Student: The target is mating-type switching protein swi5 from Schizosaccharomyces pombe: MEKSQLESRVHLLEQQKEQLESSLQDALAKLKNRDAKQTVQKHIDLLHTYNEIRDIALGMIGKVAEHEKCTSVELFDRFGVNGSE

The starting minibinder is: SSERRLRRARRAYKKWQRAIERIVEELVEKSGAPPPIARRLRAMAAQVASGEGPADLLELVEEHLERQ

This is the structural model for those sequences.
Amino acid sequence: MEKSQLESRVHLLEQQKEQLESSLQDALAKLKNRDAKQTVQKHIDLLHTYNEIRDIALGMIGKVAEHEKCTSVELFDRFGVNGSE
Amino acid sequence: SSERRLRRARRAYKKWQRAIERIVEELVEKSGAPPPIARRLRAMAAQVASGEGPADLLELVEEHLERQ
């Protein structure tokens, strides 16, 4: 095997190694970015669901307070919730 | 800290879920809601508590209270 054939083969392998390393870096960056976006979306969804449920419960508490002629604070204590949350 | 804020939000969410279910159960028990109305109120309260409920629960509660 001639020296020039070995040098060409080493160069080709070096090029392949560089391409694989670049592809690996790109894939790792995409996975990390996807995981972060999924985590943020789960937090946004939780906050939306929380706000919806709190608004419904506050509306129900308001109607019960009107019917019983009592304050919402009394009902917050009765049902174990904090009106400022 | 965003993890601590998330845990606090999740705890508050669970408190409000339980509050919805307790309010509806108290209405059904104390007012003597007829069985068809009691089933509808409890089913809707469970849906709302799971985060999938329609806004109709508030209207149904108001209608039930007005009959009292």

Every structure and binding outcome here comes from prediction, with nothing measured.

What does the binder replacement A43R do?

Tutor: A43, in the binder's second helix, has no steady contact with the target. With arginine there, the modelled interface improves, and this design becomes the current lead. R43 makes no steady contact either. Elsewhere, binder K30 gains a salt bridge to target E68, and binder V61 meets target M60. Any effect seems indirect, and the contacts don't explain how it arises.

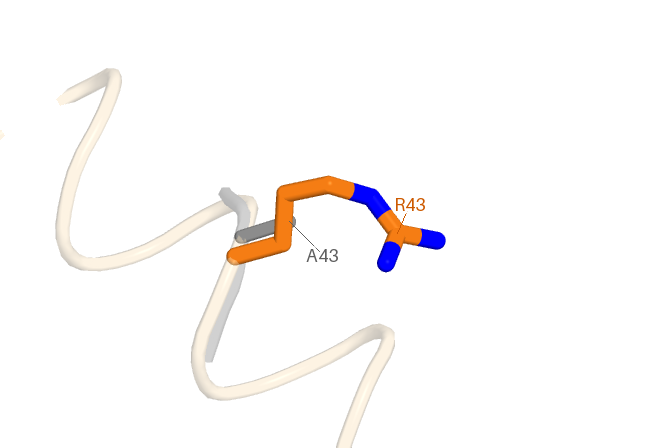
A43R, with the old side chain gray and the new one orange; target residues, otherwise blue, are too distant to appear. Here and below, any dashes link polar atoms that lie close in one sampled model; the description keeps to bonds found in a majority of the models.

Student: What about A9L with R22A?

Tutor: Both sit in the binder's first helix. A9 only grazes target L46, L47 and Y50, while R22 rests against target F79 and hydrogen-bonds to the backbone of R78 and F79. Predicted binding is slightly stronger, and both replacements are kept. L9 settles against the residues alanine hardly reaches, and A22 still touches F79 without the hydrogen bonds. Fuller hydrophobic packing may outweigh their loss, though neither replacement is tested alone.

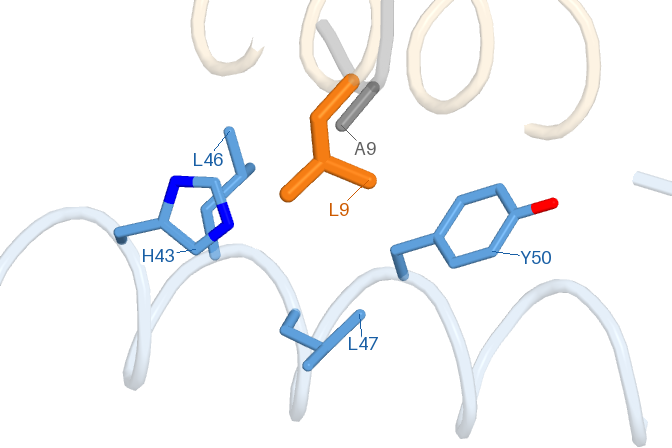
A9L beside target H43, L46, L47 and Y50.

Student: And W16L together with K30Y?

Tutor: In the first helix, W16 spreads across target Y50, I53, R54, A57, L58 and V81. K30 forms a salt bridge with target E68 but lies near the like-charged R78. The modelled interface deteriorates, so the current lead stays. L16 reaches only Y50, I53 and R54, while Y30 touches target H67 and E68, hydrogen-bonding to H67. Leucine probably cannot fill the space of tryptophan's broad ring, although the lost salt bridge may also matter.

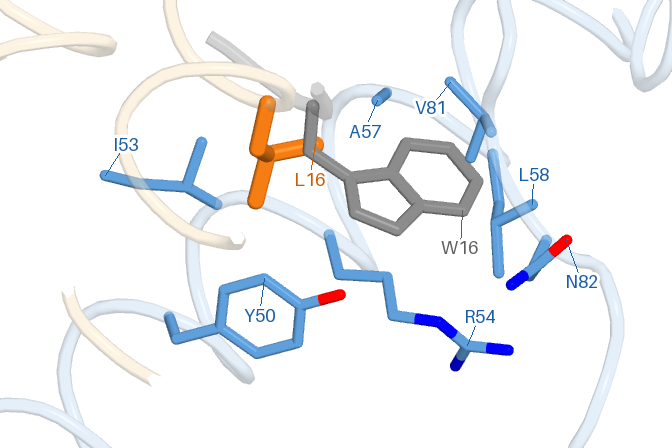
W16L with target Y50, I53, R54, A57, L58, V81 and N82.

Student: How does E62D fare?

Tutor: E62, in the binder's third helix, lies against target K63 and forms a salt bridge with it. Predicted binding is about the same, and the replacement is not kept. D62 preserves both interactions, suggesting that the shorter acid still reaches the flexible lysine.

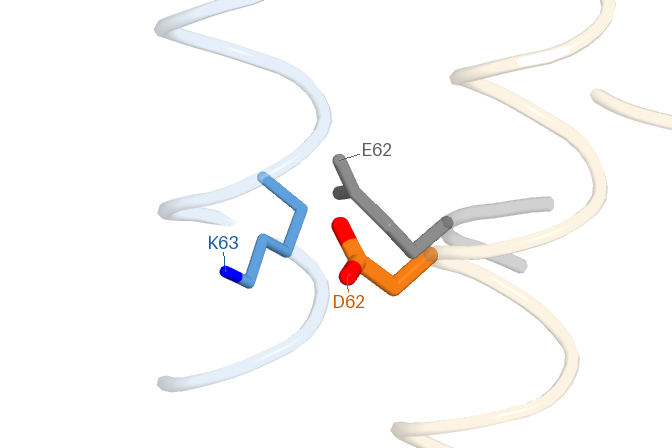
E62D next to target K63.

Student: What happens with Y13R and G53N?

Tutor: Y13, in the first helix, contacts target L46, T49, Y50 and I53, whereas G53, in a binder loop, has no steady partner. The modelled interaction gets stronger, making this the current lead. R13 keeps those neighbours and adds a hydrogen bond to T49, and binder N53 reaches target I56. Binder I20 also shifts from target I53 toward I56 and M60. Arginine's long stem can pack while its tip bonds, which may suit this partly polar patch, but the credit cannot be divided between the replacements.

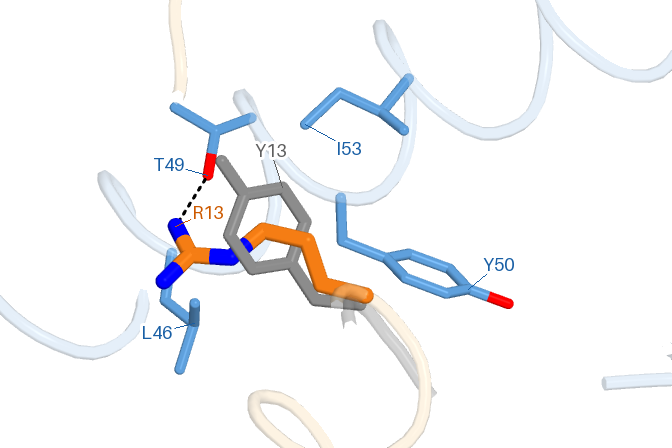
Y13R among target L46, T49, Y50 and I53.

Student: What comes of L6S plus R10L?

Tutor: Early in the first helix, L6 touches target H43 and R10 touches target L46. The predicted effect is neutral, and neither is adopted. S6 hydrogen-bonds to H43 and L10 still meets L46, while a few contacts elsewhere disappear, including binder E62's salt bridge. Histidine may accept either a polar or a nonpolar partner here.

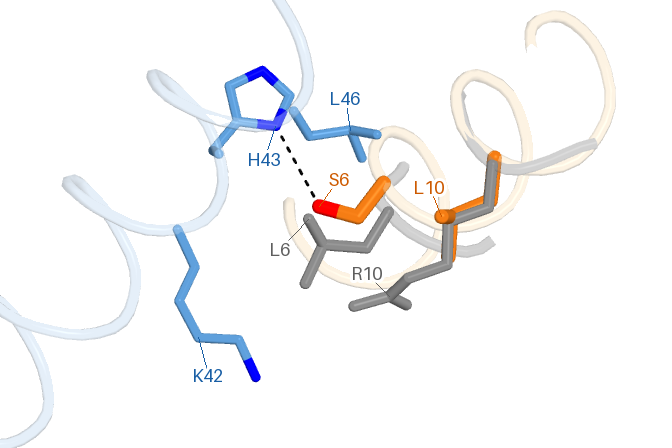
L6S and R10L near target K42, H43 and L46.

Student: And if R10L comes with R67A?

Tutor: R10 leans on target L46, and R67, in the third helix, has no lasting target contact. The modelled interface is about as good as before, so the current lead stands. L10 retains the L46 contact, and A67 makes none. Position 10 apparently offers a carbon surface that either side chain can supply.

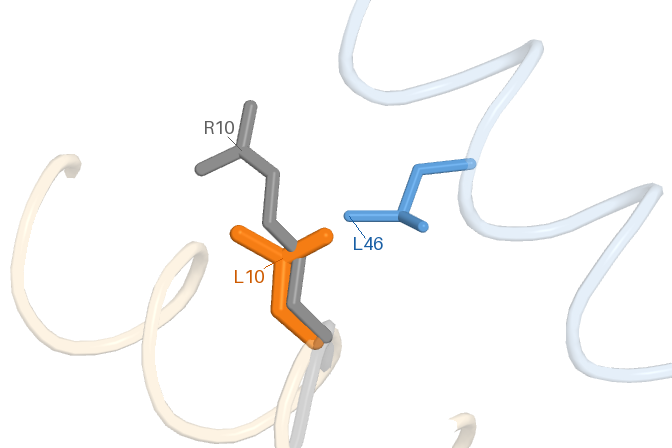
R10L alongside target L46.

Student: What does reversing a charge with K30D do?

Tutor: In the current lead, binder K30 sits near the positive target R78, with no salt bridge to E68. Predicted binding hardly moves, and lysine stays. D30 removes the like-charge pairing but finds no steady partner, so that repulsion is probably minor. Binder K15 picks up contacts with target G80, V81 and S84, without evident benefit.

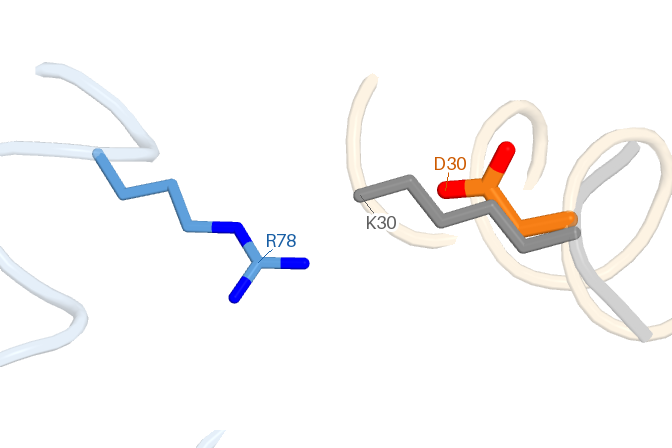
K30D shown with target R78.

Student: How about K14R?

Tutor: K14 is in the first helix but has no steady hold on the target. The replacement is expected neither to help nor to hurt, and is left out. R14 also lacks a partner, as seems reasonable for a swap that preserves charge outside the interface.

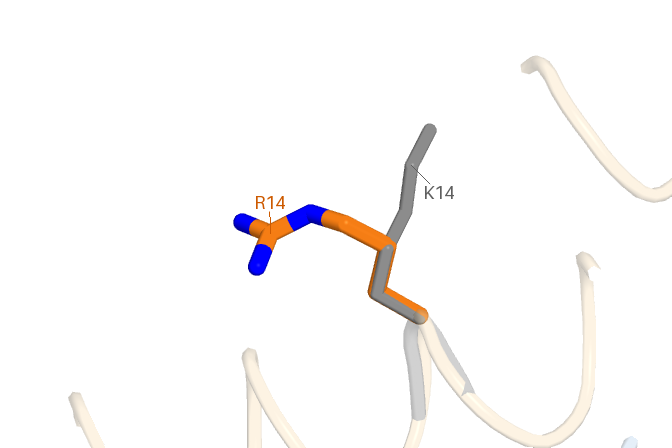
K14R, with no target residue near enough to draw.

Student: What about S2Y combined with R10L?

Tutor: S2, at the start of the first helix, has a backbone hydrogen bond with target H43, and R10 meets target L46. The modelled interaction is essentially unchanged, so neither is carried forward. Y2 lies against target T39 and H43 and hydrogen-bonds to the T39 backbone, while L10 keeps L46. Extra contact at this edge seems to add little.

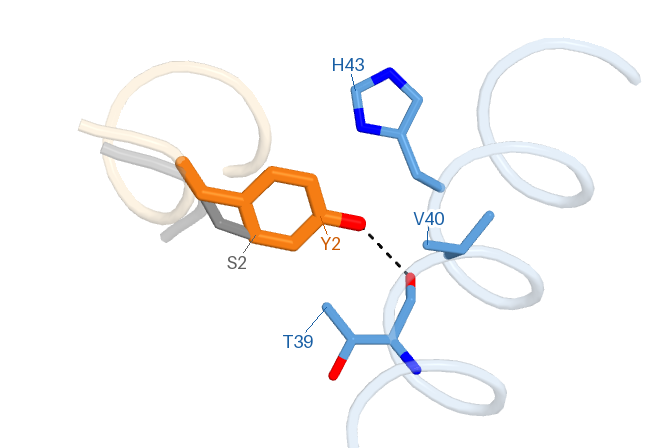
S2Y beside target T39, V40 and H43.

Student: And E66R?

Tutor: E66, in the third helix, has no regular partner on the target. Predicted binding stays level, and the current lead is retained. R66 finds no partner either, which probably explains why even a charge reversal is tolerated.

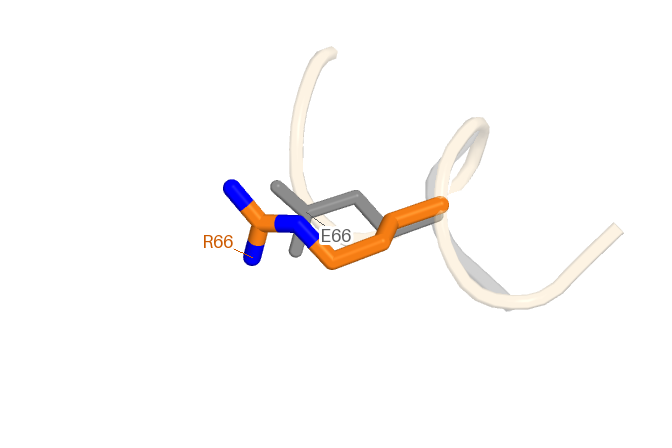
E66R, with no target residue within drawing distance.

Student: What is the effect of L58Q?

Tutor: Binder L58, in the third helix, sits against target G59 and M60. The predicted effect is negative, so leucine remains. Q58 hydrogen-bonds to the backbone of target D55 and I56 and touches I56 and G59, but leaves M60. The likely lesson is that new hydrogen bonds need not repay the cost of taking a polar amide out of water and giving up hydrophobic contact with methionine.

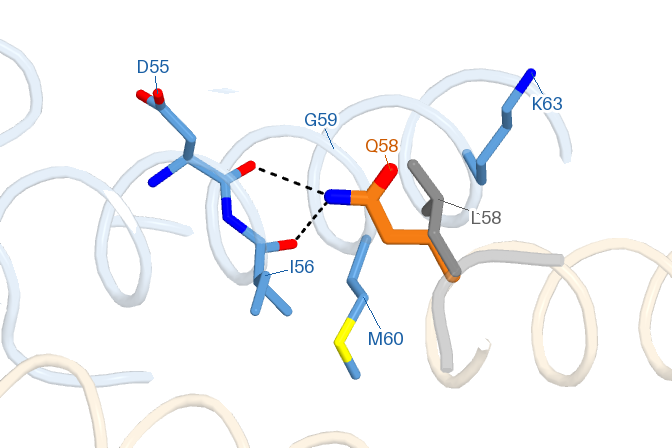
L58Q with target D55, I56, G59, M60 and K63.

Student: How do I20W and A22Y fare together?

Tutor: In the first helix, I20 nestles against target I56, A57 and M60, and A22 touches target F79. Predicted binding is far weaker, and the design is dropped. The binder can no longer be placed reliably, so there are no new contacts to trust. Tryptophan may be too bulky for the central space that isoleucine fills, but tyrosine could also crowd F79, and the two effects cannot be separated.

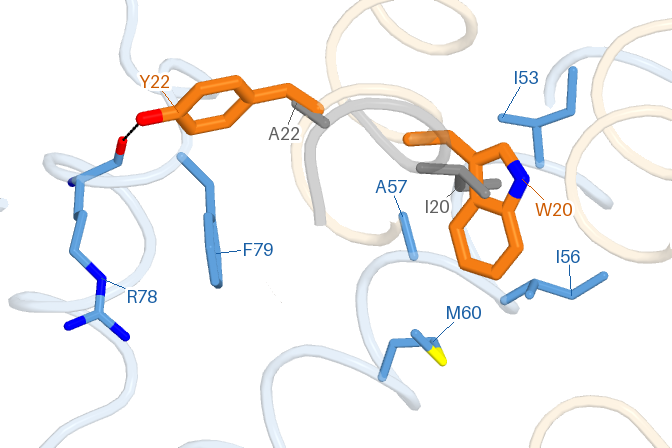
I20W and A22Y, with the old binder laid onto the new pose, near target I53, I56, A57, M60, R78 and F79.

Student: What about L6R with E26D?

Tutor: L6 contacts target H43. E26, farther along the first helix, forms a salt bridge with target R78 and rests on F79. The modelled interface comes out about even, and neither replacement is kept. R6 moves to target L46, while D26 holds both partners but lies near the negative target E68. Keeping the salt bridge may be why the shorter acid is tolerated.

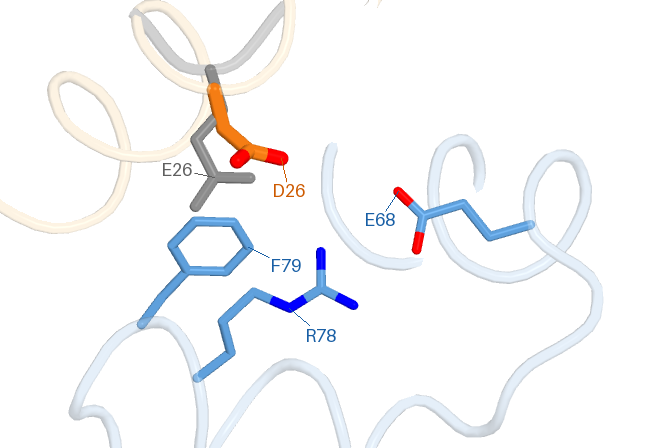
E26D among target E68, R78 and F79.

Student: What do L9Q and N53S do?

Tutor: Binder L9 touches target L46, L47 and Y50, and the binder's loop residue N53 touches target I56. There is little change in predicted binding, so the current lead holds. Q9 keeps L46 and Y50 but loses L47, and S53 turns to hydrogen-bond with target E52. Glutamine's stem may partly stand in for leucine, or the two replacements may offset each other.

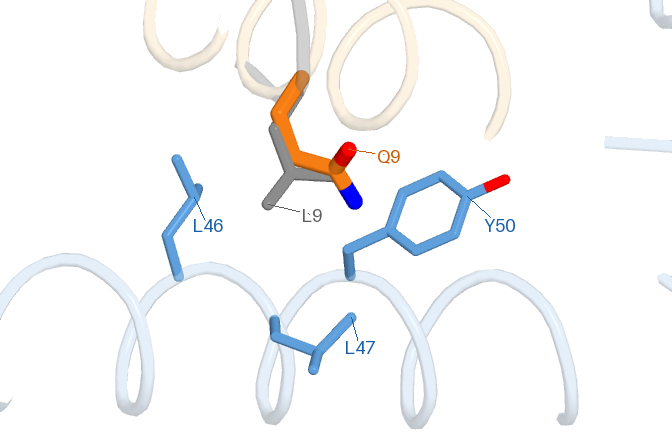
L9Q facing target L46, L47 and Y50.

Student: And E62D, this time on the current lead?

Tutor: E62 still touches target K63 and pairs with its charge. The predicted effect is again negligible, and glutamate stays. D62 maintains the contact and the salt bridge, so the length of this acid seems unimportant in either setting.

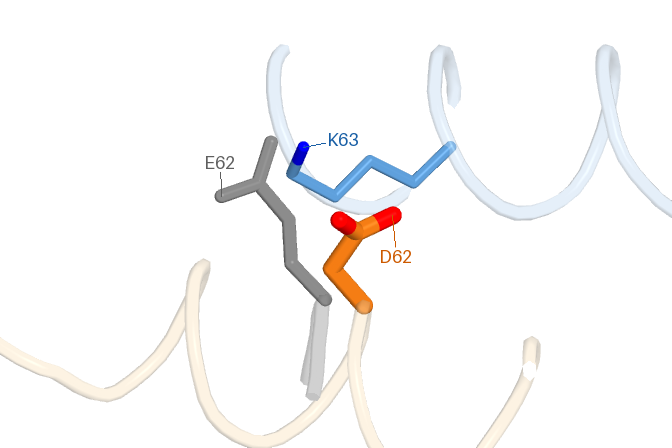
E62D with target K63.

Student: Which design is best overall?

Tutor: The one carrying A9L, Y13R, R22A, A43R and G53N. Its predicted binding is far stronger than the starting design's, with moderate confidence in the modelled interface. Its sequence is: SSERRLRRLRRARKKWQRAIEAIVEELVEKSGAPPPIARRLRRMAAQVASGENPADLLELVEEHLERQ

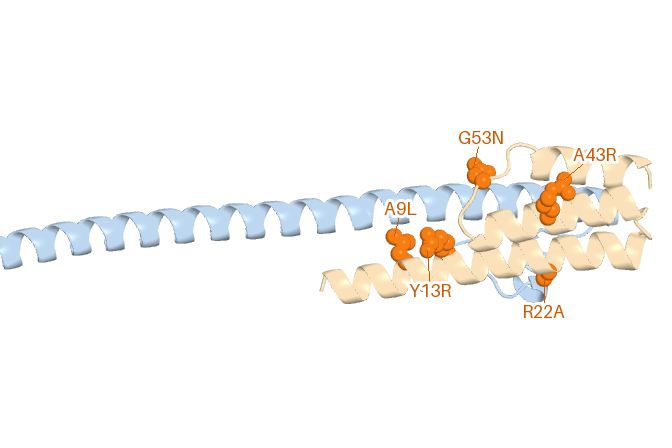
The whole final complex, with the target pale blue, the binder pale orange and side chains that differ from the start as orange spheres.

Student: So what does this target want from a binder?

Tutor: The predictions favor a mostly hydrophobic face built from the binder's first and third helices. It has a broad aromatic at 16, spanning target Y50 to V81, and medium-sized aliphatic side chains at 20, 23, 57, 58 and 61 around target M60. Leucine at 9, arginine at 13, alanine at 22 and asparagine at 53 fit well, though each is supported only as part of a pair. Arginine at 43 is expected to help without touching the target. Acids at 26 and 62 pair with target R78 and K63, and either length seems to serve.

The predictions argue against polar glutamine at 58, against shrinking 16 while placing tyrosine at 30, and above all against bulky aromatics at 20 and 22 together. Binder positions 2, 6, 10, 14, 66 and 67 tolerate the replacements tried, with no predicted gain.